# Tuning an antibody Fv against a Brugia timori SH2 domain

The target is an SH2 domain-containing protein from the filarial nematode Brugia timori.

Target sequence: MSRDETDALLNARGVNGDYLVRDSESNPGDYSISLKAAGRNKHFWVQVDTTNKSFKIGTRTFVTMDDLLKHYMASPIYTNDKTNERLFLIKPLPR

The site spans a stretch of β-sheet, the adjoining loops and the edge of a helix. Every structure and outcome here is a model's prediction, not an experimental result.

Starting Fv: VH: DVQLQQSGAELVRPGASVKLSCKASGYTSTRLNIHWVKQTPVHGLEWIGAIDVNKGKAAYSQKFKGKATKTADKSSSTAYMELRSLTSEDSAVYYCTIIQFPPPAFQYWGQGTLVTVSS VL: DIVMTQSPKSMSMSVGERVTLSCKASENIQNQLSWYQQKPEQSPKLLIYGASTRYTGVPDRFTGSGSATDFTLTLSSVQAEDLADYYCGQYFDDPFTFGAGTKLELK

In silico complex, binder last:
Amino acid sequence: MSRDETDALLNARGVNGDYLVRDSESNPGDYSISLKAAGRNKHFWVQVDTTNKSFKIGTRTFVTMDDLLKHYMASPIYTNDKTNERLFLIKPLPR
Amino acid sequence: DVQLQQSGAELVRPGASVKLSCKASGYTSTRLNIHWVKQTPVHGLEWIGAIDVNKGKAAYSQKFKGKATKTADKSSSTAYMELRSLTSEDSAVYYCTIIQFPPPAFQYWGQGTLVTVSS
Amino acid sequence: DIVMTQSPKSMSMSVGERVTLSCKASENIQNQLSWYQQKPEQSPKLLIYGASTRYTGVPDRFTGSGSATDFTLTLSSVQAEDLADYYCGQYFDDPFTFGAGTKLELK
């Protein structure tokens, strides 16, 4: 599923906080988390470290994608101090 | 140390195609993604796309879909980019580069390949 | 696409002067910004990543700062060898995008 297809699906079917995990278009072999938001949807690059078998996002490293997702359900994945916006992963987009 | 060796300069006519190469060596990751960046005086640096050399999967920015085709040779750690239907707008320096995490940035660059499209 | 706007387009400086280069993002990119130096006839080189972290071997006179949408690269004392074009680039969202660059020239 492409980034544009994911944006269309999130906008058509999602509510704020719904997310999808997809293949990264810019970085083959990596992932992107796409998050429905009030304005423009947010997309977060998840780097796969095949040497250490881990997943990296921003400055953090996780052993599994599930651990990464659970972390960002409890901590903001996106912040904007100018607007006090704090975004969390809430649930996967319903199939 | 990581090194990226690119093919030499090209002087080509409009409507032709050109195939650029980028050979990687000295990297430590078991994964090799080669990214391509176009540079012109007018637009500066523009990301074109990337290819996973081991799996052959390519990514393209929307602007360059249809212009650029990326292939790879896993055994030689070489990425290729073919530019088709050349016009003067394709005259540029083309770089290959990689991200070898950390950091999540383009830390190693090839020497660049000058493509000149002249009538 | 996230638009990266650099200013000024060029500047002329004397050795030893303090230089501040600006890079503004069209959207909040948190700290996912890199700075690159390109000397004449050379490939770009990574200077700064994460908005403020110097890459290996980069002299202390280069300082990156800023977050969200407003970023700066500061040279505390310009050297002759700093004659180059400077680009910012964001890696927050697809596709990766760069500013148009700032040309630093010596008087």

Numbering is sequential along each chain. Antibody residues carry VH or VL, and unprefixed residues are the target's. Each mutant is built on and compared with the reference, the best design so far.

## 1. VL E27Q

VL Glu27, in CDR-L1, packs against Arg40 and forms a salt bridge with it. The predicted effect of E27Q on binding is detrimental, so the glutamate stays. No reliable pose emerges, but since glutamine keeps the shape, the lost charge is the likely cause.

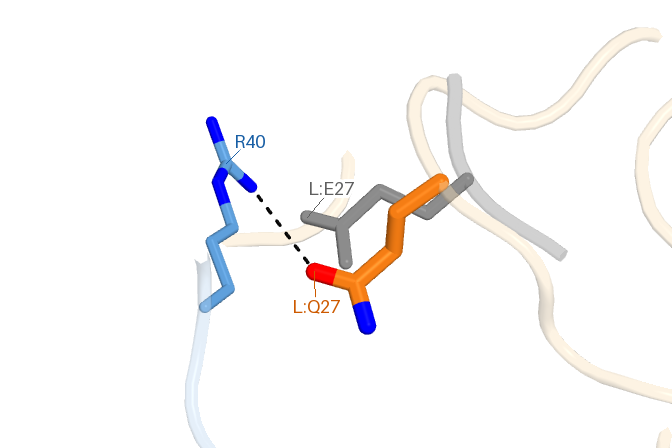
VL E27Q beside Arg40, with the old side chain gray, the new one orange and target residues blue. Here and below, any dashes link polar atoms that lie close in one sampled model; the text counts only contacts that most of the models share.

## 2. VL N28Y and VL D93G

VL Asn28 hydrogen-bonds to Tyr78 and the Thr79 backbone, while VL Asp93, in CDR-L3, pairs with Arg3. This mutant's modelled binding is stronger, and it becomes the reference. VL Tyr28 lies against Tyr78 and Thr79, VL Gly93 only grazes His43 to Trp45, and VL Asp1 takes over the Arg3 salt bridge. Aromatic packing may help, though the two changes cannot be separated.

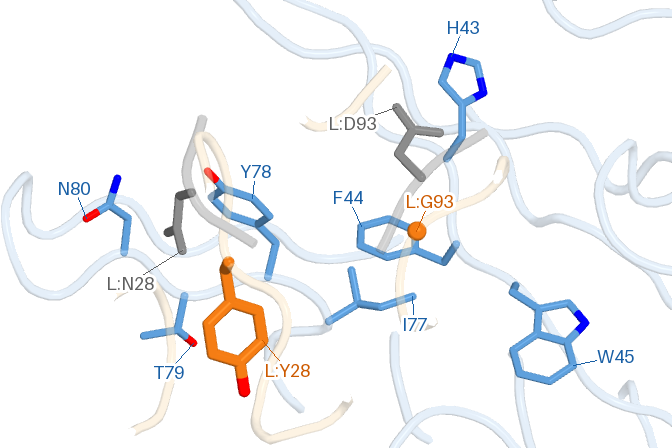
VL N28Y and D93G with His43 to Trp45 and Ile77 to Asn80.

## 3. VH N33L

VH Asn33, in CDR-H1, hydrogen-bonds to Asn27 and the Pro28 backbone. Predicted affinity after N33L turns out much lower. Leucine touches both residues but cannot hydrogen-bond, and VH Arg31 loses its bond to the Val48 backbone. This loop seems to need a polar partner here.

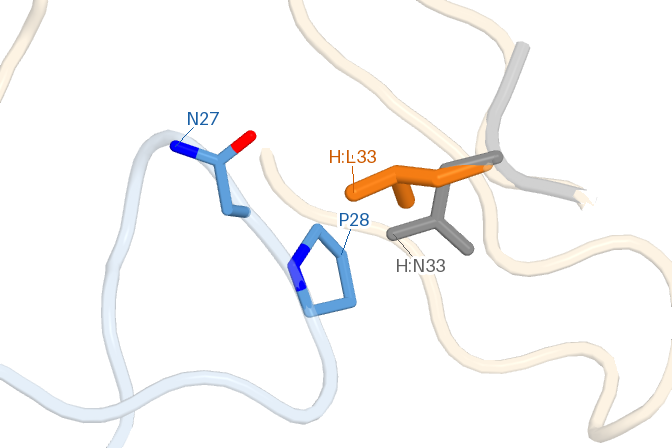
VH N33L beside Asn27 and Pro28.

## 4. VH A50M and VL Y28L

VH Ala50, in CDR-H2, rests on Pro28, and VL Tyr28 on Tyr78 and Thr79. The mutant is predicted to bind far less strongly than the reference. Without a dependable pose, either the added bulk or the missing ring could be responsible.

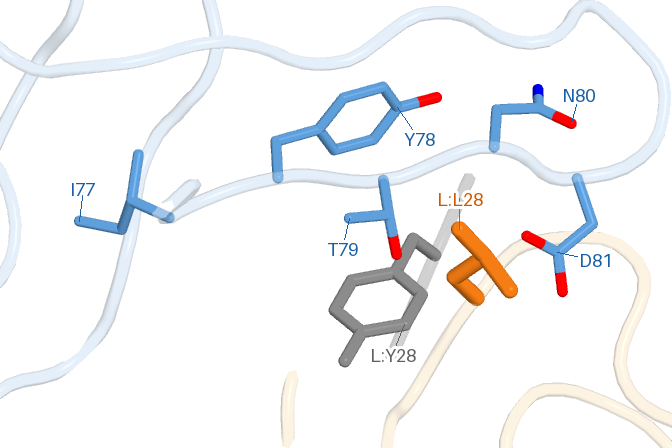
VL Y28L with Ile77 to Asp81.

## 5. VH P104V and VL F96L

VH Pro104, in CDR-H3, and VL Phe96, in CDR-L3, both contact Trp45, and the latter also touches Ser26. Computed affinity improves, and both changes are kept. VH Val104 reaches Gln47 and Lys56 as well as Trp45, VL Leu96 stays on Trp45, and VH Ile99 regains contact with it. Together, the branched side chains probably fit better around the indole.

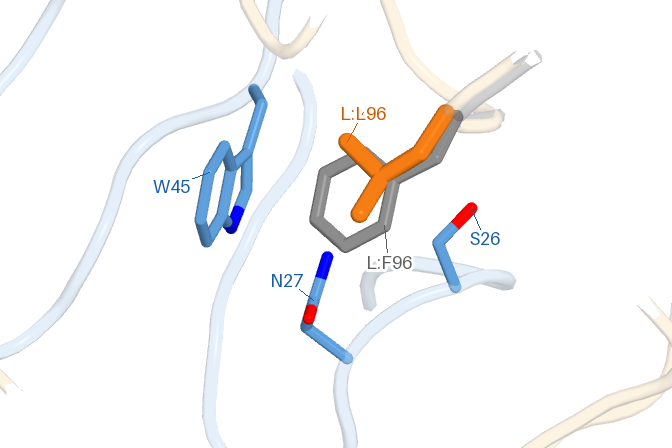
VL F96L with Ser26, Asn27 and Trp45.

## 6. VL Q30T

VL Gln30, in CDR-L1, lies across Gly58 and Thr59 and hydrogen-bonds to the Thr59 backbone. Q30T brings a large predicted loss in complex formation. Threonine makes no lasting contact, presumably being too short, and VH Val104 and VL Tyr28 lose packing too.

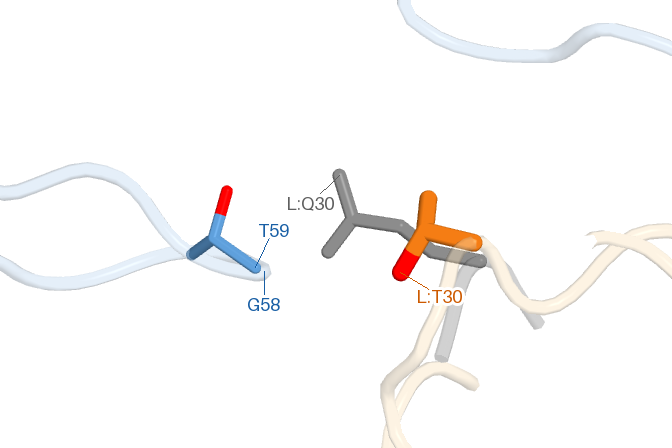
VL Q30T beside Gly58 and Thr59.

## 7. VH A50M

VH Ala50, which rests on Pro28, now changes alone. The modelled effect on binding is strongly detrimental. Methionine touches Ser26 and Pro28, but polar links to Asn27, Asp23 and Asp4 disappear, suggesting that its bulk displaces the target. This change alone could account for mutant 4.

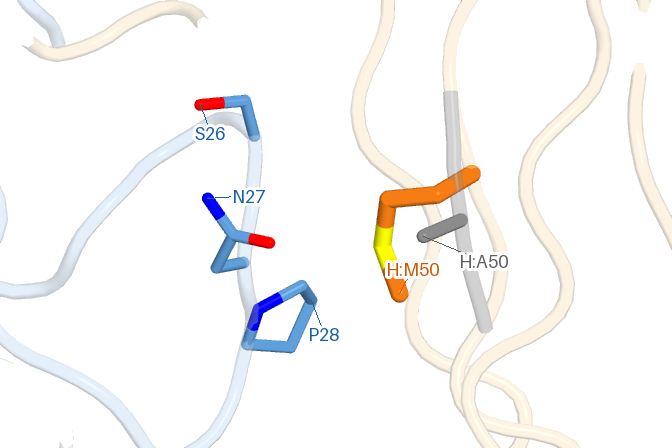
VH A50M beside Ser26, Asn27 and Pro28.

## 8. VL Y28L and VL P95G

VL Tyr28 covers Tyr78 and Thr79, while VL Pro95, in CDR-L3, only brushes Arg3 and Ser26. Predicted binding is far weaker than the reference's. VL Leu28 keeps both contacts and adds Asn80, and VL Gly95 makes a backbone hydrogen bond to Ser26, but several VH contacts go. Losing the ring or loosening CDR-L3 could each be costly; neither change is tested alone.

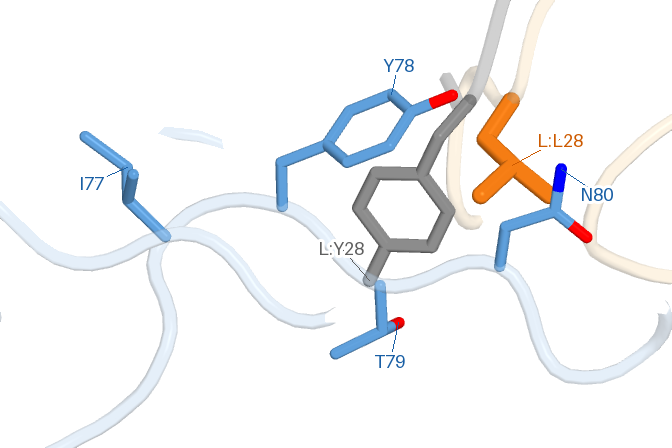
VL Y28L with Ile77 to Asn80.

## 9. VL G93Y

VL Gly93 sits near His43, Phe44 and Trp45, hardly touching them. With G93Y, computed affinity turns out higher, making this the reference. The tyrosine packs against Phe44, plausibly covering aromatic surface that glycine leaves bare. VH Arg31 also gains a hydrogen bond to the Gly29 backbone.

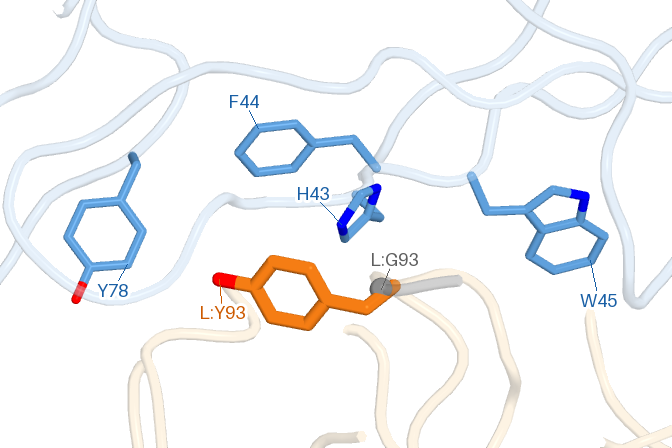
VL G93Y with His43, Phe44, Trp45 and Tyr78.

## 10. VH R31V

VH Arg31, in CDR-H1, forms a salt bridge with Asp30 and hydrogen bonds to the backbones of Gly29 and Val48. The R31V mutant is expected to bind much less strongly. Valine merely touches Thr50, and its lack of charge, reach and hydrogen-bond donors probably explains the drop.

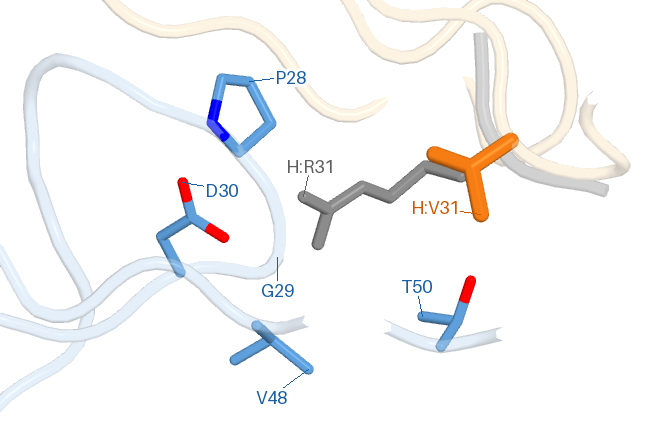
VH R31V with Pro28 to Asp30, Val48 and Thr50.

## 11. VL L96G

VL Leu96 sits against Trp45. Predicted affinity after L96G is sharply reduced. Glycine has no persistent contact, and VL Gln32 loses its hydrogen bond to Lys56. With both phenylalanine and leucine workable here, the need seems to be hydrophobic bulk against the indole.

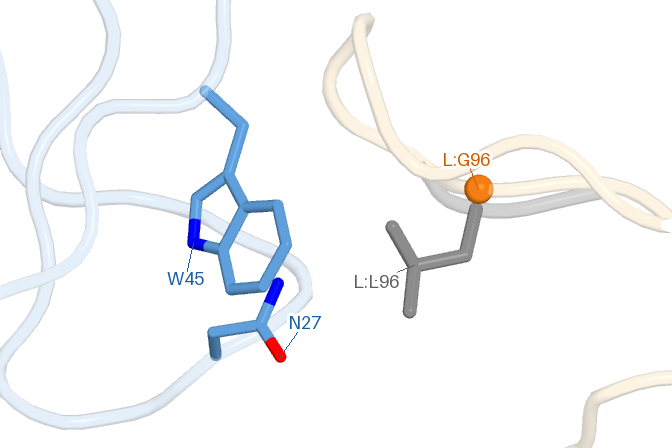
VL L96G with Asn27 and Trp45.

## 12. VH K57Y and VL F92D

VH Lys57, in CDR-H2, pairs with Asp23. VL Phe92, in CDR-L3, contacts Phe44 and Gly58 and makes a backbone hydrogen bond with Trp45. The modelled consequence for complex formation is a large loss, with no trustworthy pose. Removing the salt bridge or putting a carboxylate against Phe44 might each be enough.

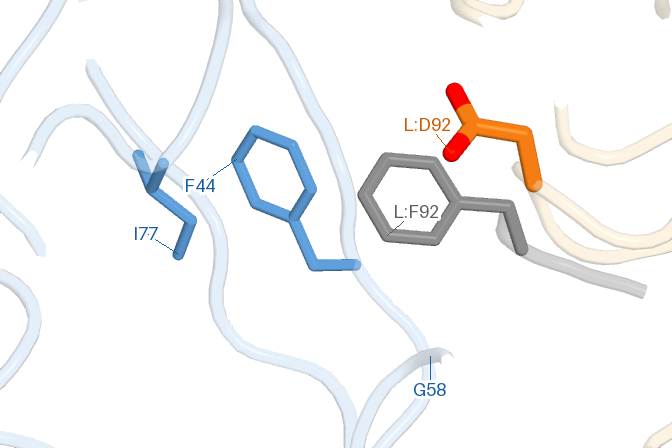
VL F92D with Phe44, Gly58 and Ile77.

## 13. VH V104R and VL Y93R

VH Val104 touches Trp45, Gln47 and Lys56, and VL Tyr93 touches Phe44. The predicted effect of the two arginines is severely detrimental. No pose is convincing, so I can only suspect that long cations suit neither packing site, particularly with Lys56 nearby.

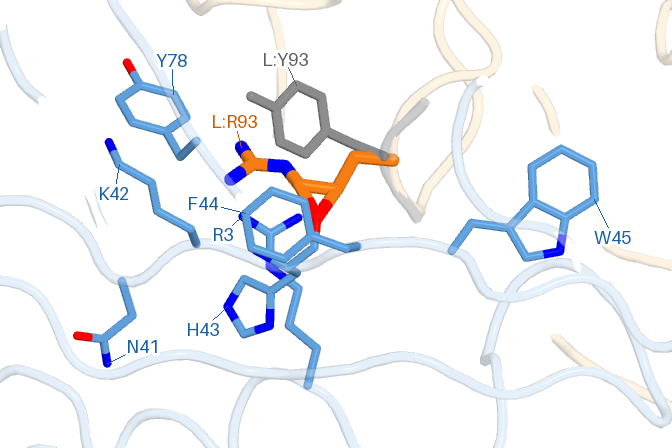
VL Y93R with Arg3, Asn41 to Trp45 and Tyr78.

## 14. VH D52I

VH Asp52, in CDR-H2, makes only glancing contact with Pro28. The D52I mutant's computed binding is weaker than the reference's. Isoleucine packs against Pro28 while VH Asn33 stops doing so. It may simply displace a useful neighbor, though the contacts do not settle this.

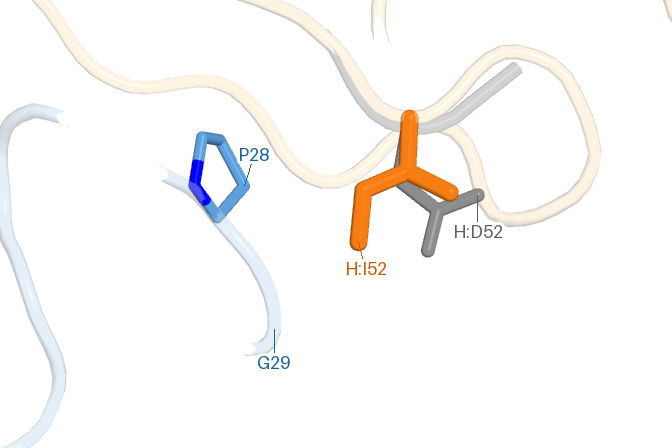
VH D52I beside Pro28 and Gly29.

## 15. VH H35S

VH His35, in CDR-H1, hydrogen-bonds to Asn27. Predicted affinity after H35S is essentially unchanged, so the reference stands. Serine makes no stable contact, but VH Tyr60 and VH Lys65 engage Glu25, and VH Gln62 bonds to Asp4, perhaps compensating.

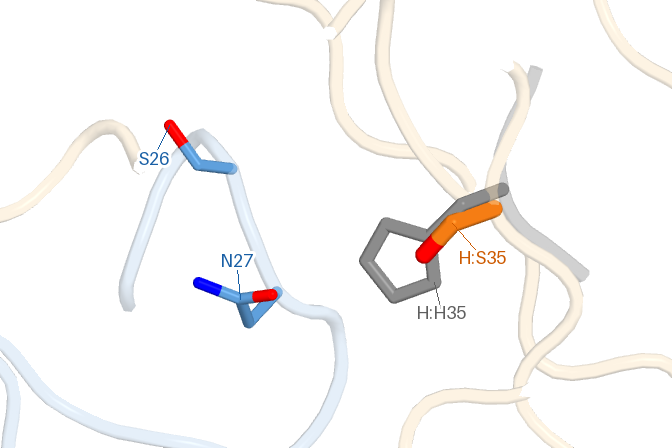
VH H35S beside Ser26 and Asn27.

## 16. VL P95N

VL Pro95 only skims Arg3 and Ser26. The P95N mutant is modelled to bind more strongly and becomes the reference. Asparagine hydrogen-bonds to Arg3, while neighboring VL Asp94 packs against His43 and now bonds to Ser26 through its backbone. Both the new bond and this local adjustment may contribute.

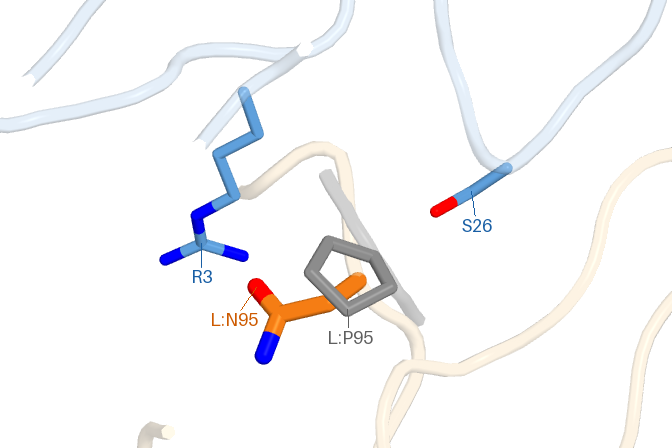
VL P95N beside Arg3 and Ser26.

## 17. VL E27D and VL N95K

VL Glu27 now pairs with Lys42, and VL Asn95 bonds to Arg3. Predicted affinity is about the same, and neither change is kept. VL Asp27 preserves the salt bridge and adds packing and a hydrogen bond with Tyr78, whereas VL Lys95 loses the Arg3 bond. A gain and a loss may be cancelling.

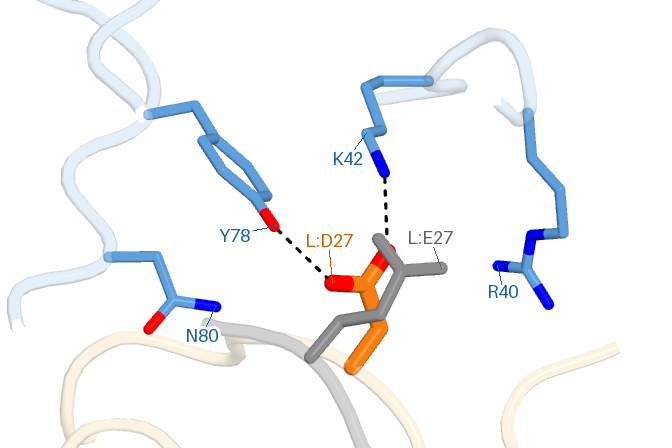
VL E27D with Arg40, Lys42, Tyr78 and Asn80.

## The resulting design

Mutant 16 is the best overall, carrying VH P104V and VL N28Y, D93Y, P95N and F96L relative to the start. Its predicted binding is far better than the starting Fv's, and its interface is modelled with confidence.

Final Fv: VH: DVQLQQSGAELVRPGASVKLSCKASGYTSTRLNIHWVKQTPVHGLEWIGAIDVNKGKAAYSQKFKGKATKTADKSSSTAYMELRSLTSEDSAVYYCTIIQFPPVAFQYWGQGTLVTVSS VL: DIVMTQSPKSMSMSVGERVTLSCKASEYIQNQLSWYQQKPEQSPKLLIYGASTRYTGVPDRFTGSGSATDFTLTLSSVQAEDLADYYCGQYFYDNLTFGAGTKLELK

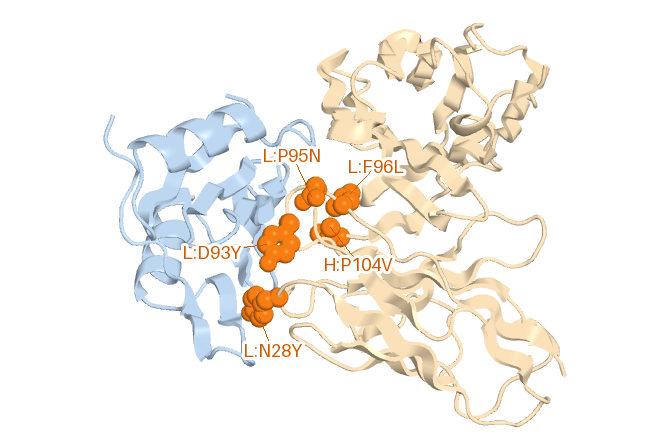
The final complex, with the target pale blue, the Fv pale orange and side chains that differ from the start as orange spheres.

## What this target wants

The predictions favor a hydrophobic center. Trp45 is surrounded by VH Ile99, VH Val104, VL Tyr91 and VL Leu96, while aromatics at VL 92 and 93 cover Phe44. The best design also has tyrosine at VL 28 against Tyr78, although its contribution is never isolated.

Around that center they favor matched polar groups: VH Arg31 for Asp30 and nearby backbone, VH Asn33 for the Pro28 backbone, VL Gln30 for Thr59, VL Asn95 for Arg3, and an acid at VL 27 for Arg40 or Lys42. In the final model, VL Asp94 also pairs with Arg3 and Arg22, and VH Lys57 with Asp23. VH His35 appears replaceable.

They disfavor bulk at VH 50, aliphatic replacements at VH 31, 33 and 52, and shortening VL Gln30 or stripping the side chain from VL Leu96. Charges at the packing positions VL 92, VL 93 and VH 104 also look risky, though those losses come only from paired changes.